Designing an antibody Fv against FAD assembly factor SdhE

The target is FAD assembly factor SdhE from the Terrabacteria group.

Target sequence: MNPQLLRHLWSLVERSQSSHLLALDDHGLVCWLLEQFVGQQPINQSEADQLHHYIRDKIPLIRDLAQEH

Starting Fv, numbered sequentially along each chain: VH: QVQLVQSGGGLVKPGGSLRLSCAASGFTFSNYEMSWIRQAPGKGLEWVSDISNDGSKTEYADFVKGRLTISRDNVKNSMYLHMNSLRVEDTAVYYCARRNSGFDVWGQGTLVTVSA VL: EIVMTQSPGTLSLSPGETATLSCRASQMVVRIYLAWYQQRRGQAPRLLIYGASNRATDTPDRFRGSGSGTDFILTISRLEPEDFAVYYCQYHFEKYSTFGQGTKLEIK

Folding the sequences together gives this model.
Amino acid sequence: MNPQLLRHLWSLVERSQSSHLLALDDHGLVCWLLEQFVGQQPINQSEADQLHHYIRDKIPLIRDLAQEH
Amino acid sequence: QVQLVQSGGGLVKPGGSLRLSCAASGFTFSNYEMSWIRQAPGKGLEWVSDISNDGSKTEYADFVKGRLTISRDNVKNSMYLHMNSLRVEDTAVYYCARRNSGFDVWGQGTLVTVSA
Amino acid sequence: EIVMTQSPGTLSLSPGETATLSCRASQMVVRIYLAWYQQRRGQAPRLLIYGASNRATDTPDRFRGSGSGTDFILTISRLEPEDFAVYYCQYHFEKYSTFGQGTKLEIK
């Protein structure tokens, strides 16, 4: 996966409101983050598929980081 | 010039088998995921199955239940739907489609009729 | 499982009018996987809109897609006779692949 996409994703997570992230179920969290990402940076479907799988794998870490705020 | 040409289909009795074919031309077939979509007479579109560009990953709708098998041959630029244990409710026009941003290329459709 | 629900089921309008077709997902979906298709009688479906709002090749600019989350709209301005057809929305990602039931746009 392009390291630029990863940097933008984690920046997006950091900028997102913690209470909102923690209120979403697994499906909602993945979809919401992807939706925000696509709204900020154009990506093709292959890149979207890669981000989708990556976010799903990182849900526990995303929630841990959101709880620390 | 980009096109998908379908063949196969026809009338078969319940429990029967059939193989549908989809031949691609005008594009690099091995770069694209491919799909089967069906449409029962007078009904809407229903997704059946996907196959990845290299054939290593397949997905099926729940109603398939192991009866239909998708495959592809990137040397022959062709995709197949192997249909077994056919039921009356499998009666439909079957379309092959190329996945890009959405399904941007469709075959002409092949009618499969399952009737006693 | 994601269910795509289209409304209305049938829409009766005259050429020159504007059609508004709705598609609602049962769960939040990512707009990049949301597409709209046109199917004229006796023909294969044709891609109109991908990524919720991007017109496919040869889609006239009177076709506009919008929406995000669970609610998506296809707007067809200045209806032409060839626009009277059935329209399907679709969400497609792995086994979360489903079409709406369709909206039939018919001439009044």

Every structure and binding outcome here comes from computation rather than experiment.

1. Light-chain Val30, which rests against target Cys31 and Leu34, changes to Tyr. This is predicted to weaken binding greatly, so the starting design remains the reference, the best design so far. The Fv can no longer be placed reliably on the target, perhaps because the ring is too large to fit against this helix.

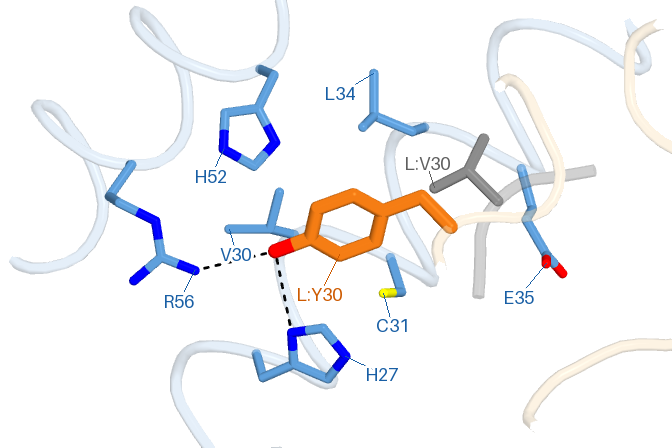
Light-chain Val30 to Tyr near target Cys31, Leu34 and Glu35, with the old side chain gray, the new one orange and target residues blue. Throughout, dashed lines are the polar contacts of just the one model drawn; the text counts only contacts that most of the models share.

2. This trial changes light-chain Met28 to Ala and Phe93 to Thr. Met28 touches target Cys31 and Trp32 and hydrogen-bonds through its backbone to His27, while Phe93 lies against target Asp49 and His52. The pair is predicted to be neutral and is not kept. Ala28 retains only the backbone bond and Thr93 grazes Asp49, while light-chain Glu94 trades its bond to target His53 for contact with Asp49. Neither original side chain seems essential.

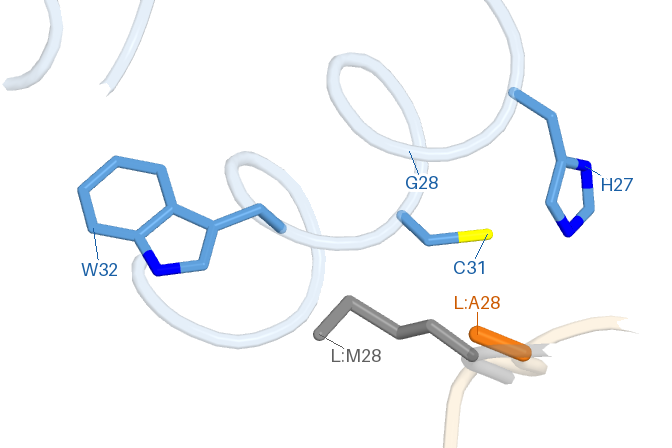
Light-chain Met28 to Ala, with target His27, Cys31 and Trp32.

3. Light-chain Tyr33 changes to Ile. The tyrosine sits on target Ala48 and Asp49, hydrogen-bonding to their backbone and to the Asp49 side chain. The variant is a far poorer predicted binder and is dropped. Its binding geometry is uncertain, but the lost hydrogen bonds or an awkward fit of the beta-branched side chain could be responsible.

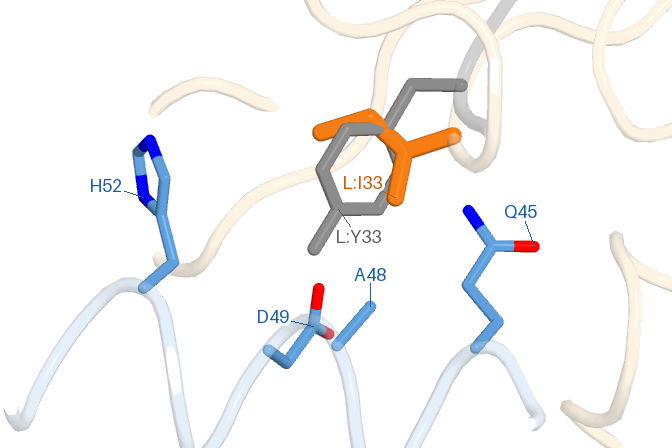
Light-chain Tyr33 to Ile, with target Ala48 and Asp49.

4. Light-chain Met28, on target Cys31 and Trp32, changes to Trp, and light-chain Tyr33, on target Ala48 and Asp49, changes to Met. Together they are predicted to strengthen binding, and this design becomes the reference. Trp28 keeps the backbone bond and spreads across target Gly28, Cys31, Trp32 and Glu35, while Met33 lies along target Gln45, Ala48 and Asp49. Broader packing plausibly outweighs the lost polar contacts, including a salt bridge from light-chain Arg31 to Glu35, though neither change can be credited alone.

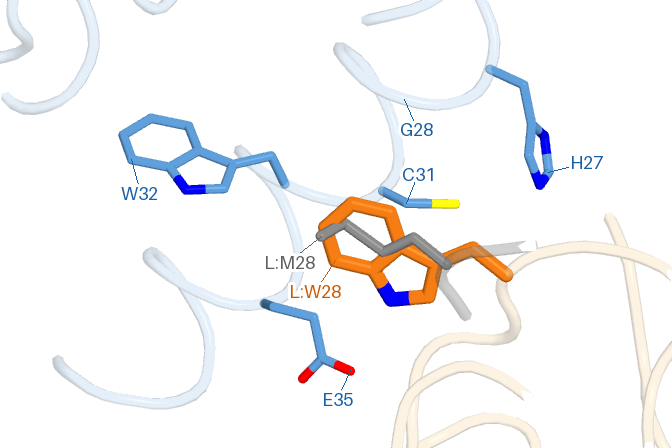
Light-chain Met28 to Trp, with target Gly28, Cys31, Trp32 and Glu35.

5. The changes are light-chain Val30 to Ile and Arg31 to Lys. Val30 contacts target Cys31, Leu34 and Glu35, and Arg31 leans on Glu35 and bonds to it through its own backbone. The pair is predicted to be strongly deleterious and is discarded. No dependable complex emerges to explain why, although even one extra carbon at position 30 may crowd the helix.

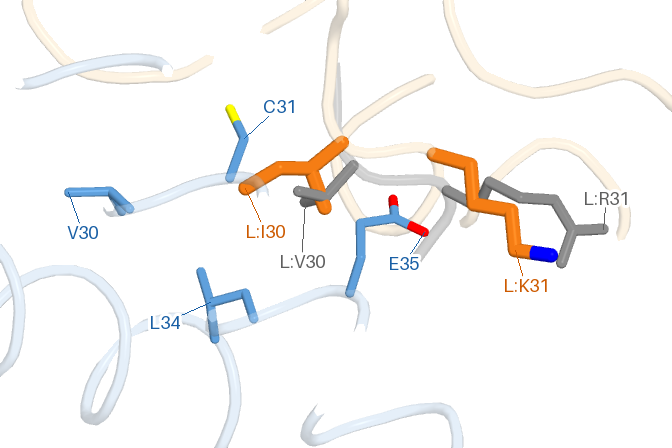
Light-chain Val30 to Ile and Arg31 to Lys, with target Cys31, Leu34 and Glu35.

6. Heavy-chain Ser101, in marginal contact with target Gln45, changes to Asp. This is predicted to improve binding and is carried into the reference. Asp101 forms a hydrogen bond to the Gln45 backbone, suggesting that a longer polar side chain is better at reaching the start of this target helix.

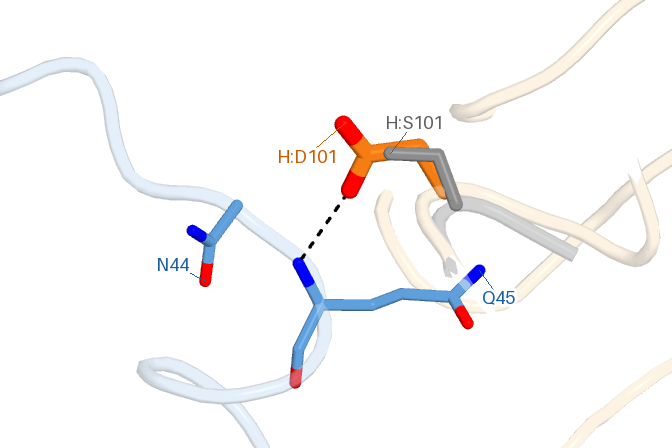
Heavy-chain Ser101 to Asp, with target Asn44 and Gln45.

7. Heavy-chain Gly102, which skims target Gln45, changes to Arg, and light-chain Arg31, on target Glu35, changes to Lys. The design badly underperforms in silico, and the reference stands. Its position on the target is unresolved. Arginine may not fit where glycine sits, but Lys31 is shared with trial 5 and could contribute to both results.

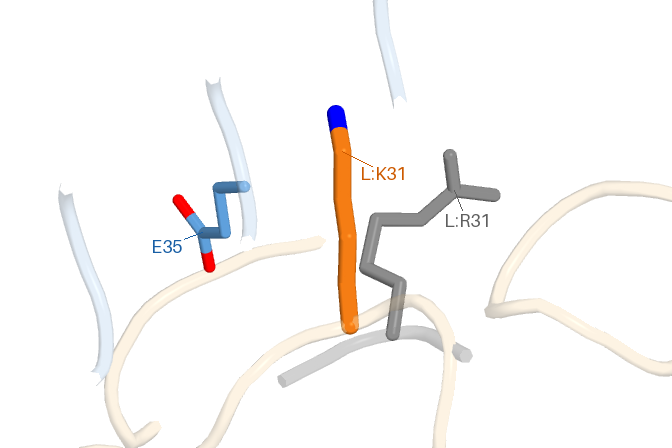
Light-chain Arg31 to Lys, with target Glu35.

8. Light-chain Arg31, on target Glu35, changes to Gly, and light-chain Met33, along target Gln45, Ala48 and Asp49, changes to Phe. These changes are predicted to impair binding and are not kept. Gly31 scarcely reaches Glu35, while Phe33 exchanges Gln45 for target Leu34. Light-chain Trp28 gains a hydrogen bond to Glu35, but light-chain His92 loses one to Asp49. A looser loop or the rigid ring could account for the decline.

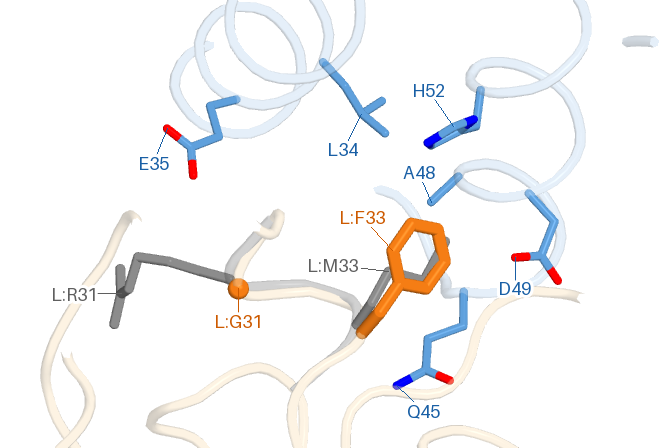
Light-chain Arg31 to Gly and Met33 to Phe, with target Leu34, Glu35, Ala48 and Asp49.

9. Light-chain Val30, against target Cys31, Leu34 and Glu35, changes to Leu. Light-chain Glu94, which touches target His52 and forms a salt bridge with Arg56, changes to Gly. The result is a much poorer predicted binder, leaving the reference in place. Leu30 meets the same residues as valine, but Gly94 only brushes the target. Hydrogen bonds from heavy-chain Asp101 and light-chain His92 also disappear, so the missing glutamate or the bulkier leucine may shift the whole interface.

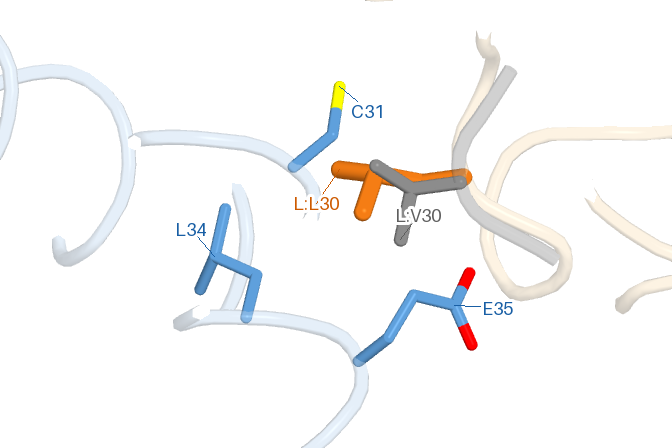
Light-chain Val30 to Leu, with target Cys31, Leu34 and Glu35.

10. Heavy-chain Asp101, bonded to the target Gln45 backbone, changes to Gly, and light-chain Trp28, covering target Gly28, Cys31 and Trp32, returns to Met. The combination is predicted to weaken binding and is set aside. Gly101 bonds to Gln45 through its own backbone. Met28 keeps the bond to target His27 but covers only Cys31, so reduced packing is a likely contributor.

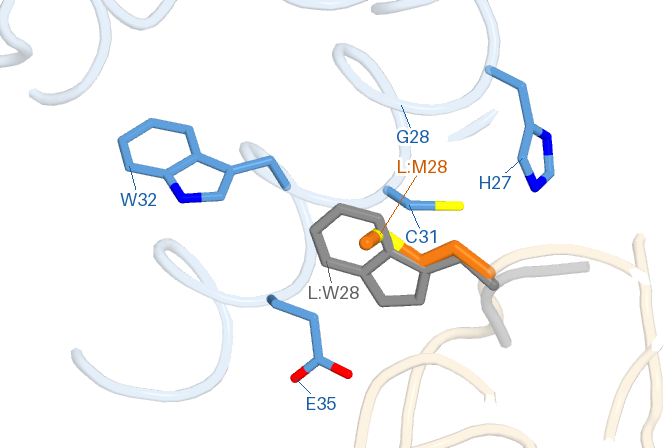
Light-chain Trp28 to Met, with target Gly28, Cys31 and Trp32.

11. Heavy-chain Asp101, with its bond to the target Gln45 backbone, changes to Asn. The change is predicted to be neutral, and the reference keeps Asp. Asn101 makes only faint contact with target Asn44 and Gln45. Neither the charge nor that hydrogen bond therefore seems necessary, and the contacts do not fully explain the gain in trial 6.

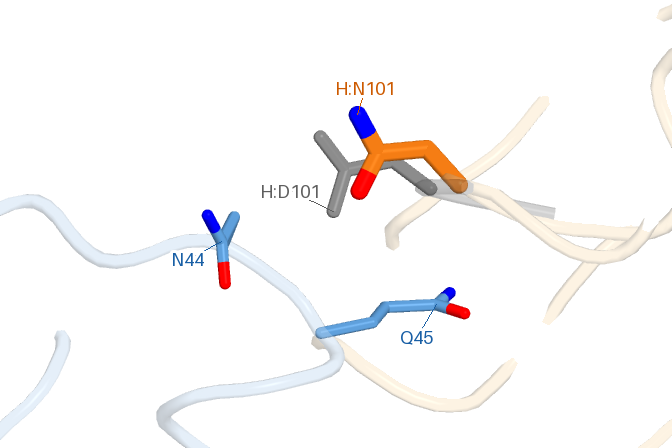
Heavy-chain Asp101 to Asn, with target Asn44 and Gln45.

12. Light-chain Phe93, touching target His27 and His52, changes to Leu, and light-chain Lys95, which has no consistent target partner, changes to Gly. This design outperforms the reference in silico by a wide margin and replaces it. Leu93 holds His52, and Gly95 just reaches target Asp49. Light-chain Glu94 gives up its salt bridge but gains a backbone bond to Asp49, heavy-chain Arg99 bonds to target Gln45, and light-chain Ile32 picks up target Asn44. A smaller, more flexible CDR-L3 may let the Fv settle better, though the two changes cannot be separated.

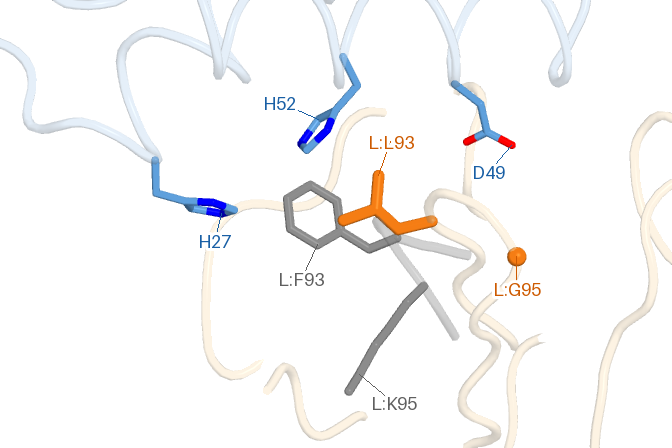
Light-chain Phe93 to Leu and Lys95 to Gly, with target His27, Asp49 and His52.

13. Light-chain Leu93, on target His52, changes to Pro, and light-chain Gly95, at the edge of target Asp49, changes to Ser. The pair is predicted to impair binding severely and is rejected. Pro93 hardly meets His52, Ser95 makes no lasting contact, and heavy-chain Arg99 and Asp101 lose their bonds to target Gln45. Light-chain Glu94 now brings its negative charge close to that of Asp49. Both changes restrict the backbone, which probably reshapes the loop.

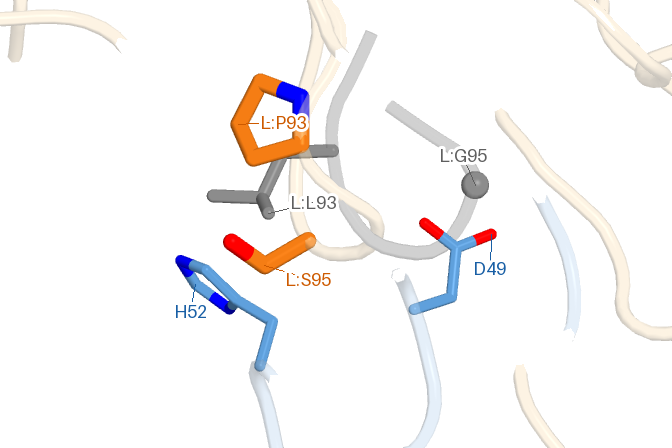
Light-chain Leu93 to Pro and Gly95 to Ser, with target Asp49 and His52.

14. Light-chain Trp28, spread over the target helix from Gly28 to Glu35, changes to Tyr. Light-chain Ile32, nestled among target Val38, Ile43, Asn44, Gln45 and Ala48, changes to Thr. This is predicted to be highly deleterious, so the reference is retained. The modelled complex is too uncertain to read, but both replacements are smaller and more polar and would be expected to bury less hydrophobic surface.

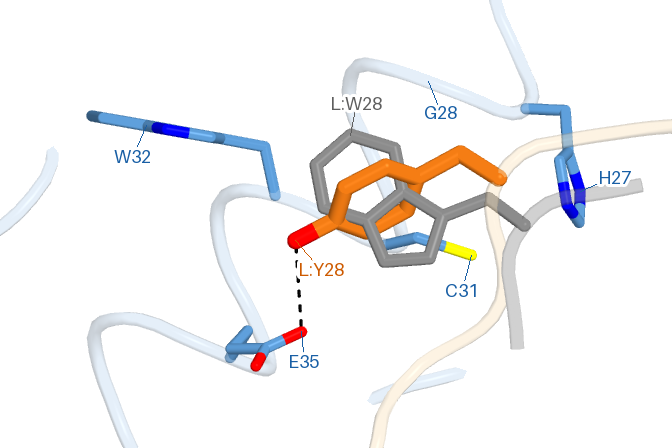
Light-chain Trp28 to Tyr, with target Gly28, Cys31, Trp32 and Glu35.

15. Light-chain Arg31, lying on target Glu35, changes to Asn, and light-chain Ile32, in the patch around target Val38, Ile43 and Ala48, changes to Leu. The variant underperforms in silico and is not kept. Both backbone hydrogen bonds survive, but Asn31 no longer lies against Glu35, and Leu32 touches only target Ile43 and Gln45. Side-chain reach and shape appear to matter beyond those bonds.

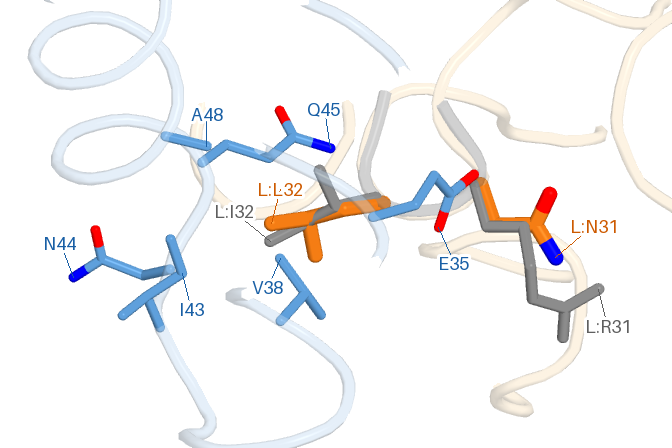
Light-chain Arg31 to Asn and Ile32 to Leu, with target Glu35, Val38, Ile43, Gln45 and Ala48.

The best design is that of trial 12, a far better predicted binder than the start, with a confidently modelled interface. It carries heavy-chain Ser101 to Asp and light-chain Met28 to Trp, Tyr33 to Met, Phe93 to Leu and Lys95 to Gly.

Final sequence: VH: QVQLVQSGGGLVKPGGSLRLSCAASGFTFSNYEMSWIRQAPGKGLEWVSDISNDGSKTEYADFVKGRLTISRDNVKNSMYLHMNSLRVEDTAVYYCARRNDGFDVWGQGTLVTVSA VL: EIVMTQSPGTLSLSPGETATLSCRASQWVVRIMLAWYQQRRGQAPRLLIYGASNRATDTPDRFRGSGSGTDFILTISRLEPEDFAVYYCQYHLEGYSTFGQGTKLEIK

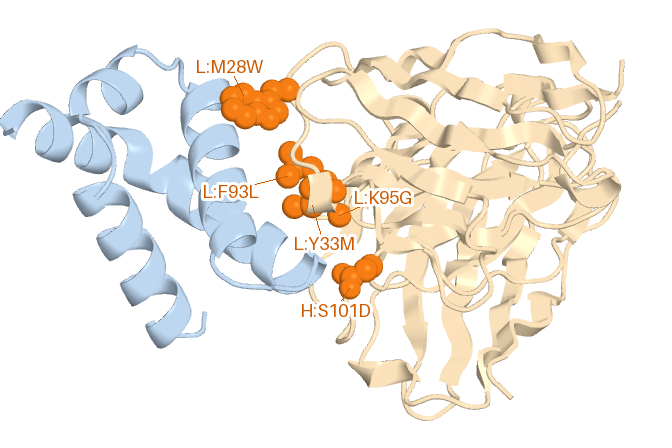
The final complex, with the target pale blue, the binder pale orange and side chains that differ from the start as orange spheres.

Against this target, the predictions favor a largely hydrophobic CDR-L1 spanning two helices. In the light chain, that means a broad aromatic Trp28 over target Cys31 and Trp32, a compact Val30 beside target Leu34, a long Arg31 along target Glu35, a branched nonpolar Ile32 by target Val38 and Ile43, and a flexible Met33 on target Ala48.

The rest of the favored interface is mostly polar. Heavy-chain Arg99 engages target Gln45 and Asp49, with Asp or Asn at heavy-chain position 101 near Gln45. Light-chain His92, Leu93 and Glu94 meet the target helix bearing Asp49, His52 and His53, probably helped by the flexibility of light-chain Gly95.

The predictions disfavor larger residues at light-chain position 30, Ile at 33, replacement of Arg31 or Ile32, removal of the Glu94 side chain, a stiffer CDR-L3, and Arg at heavy-chain position 102. Of these, only light-chain Tyr30 and Ile33 are tested alone, so the other cautions are less certain.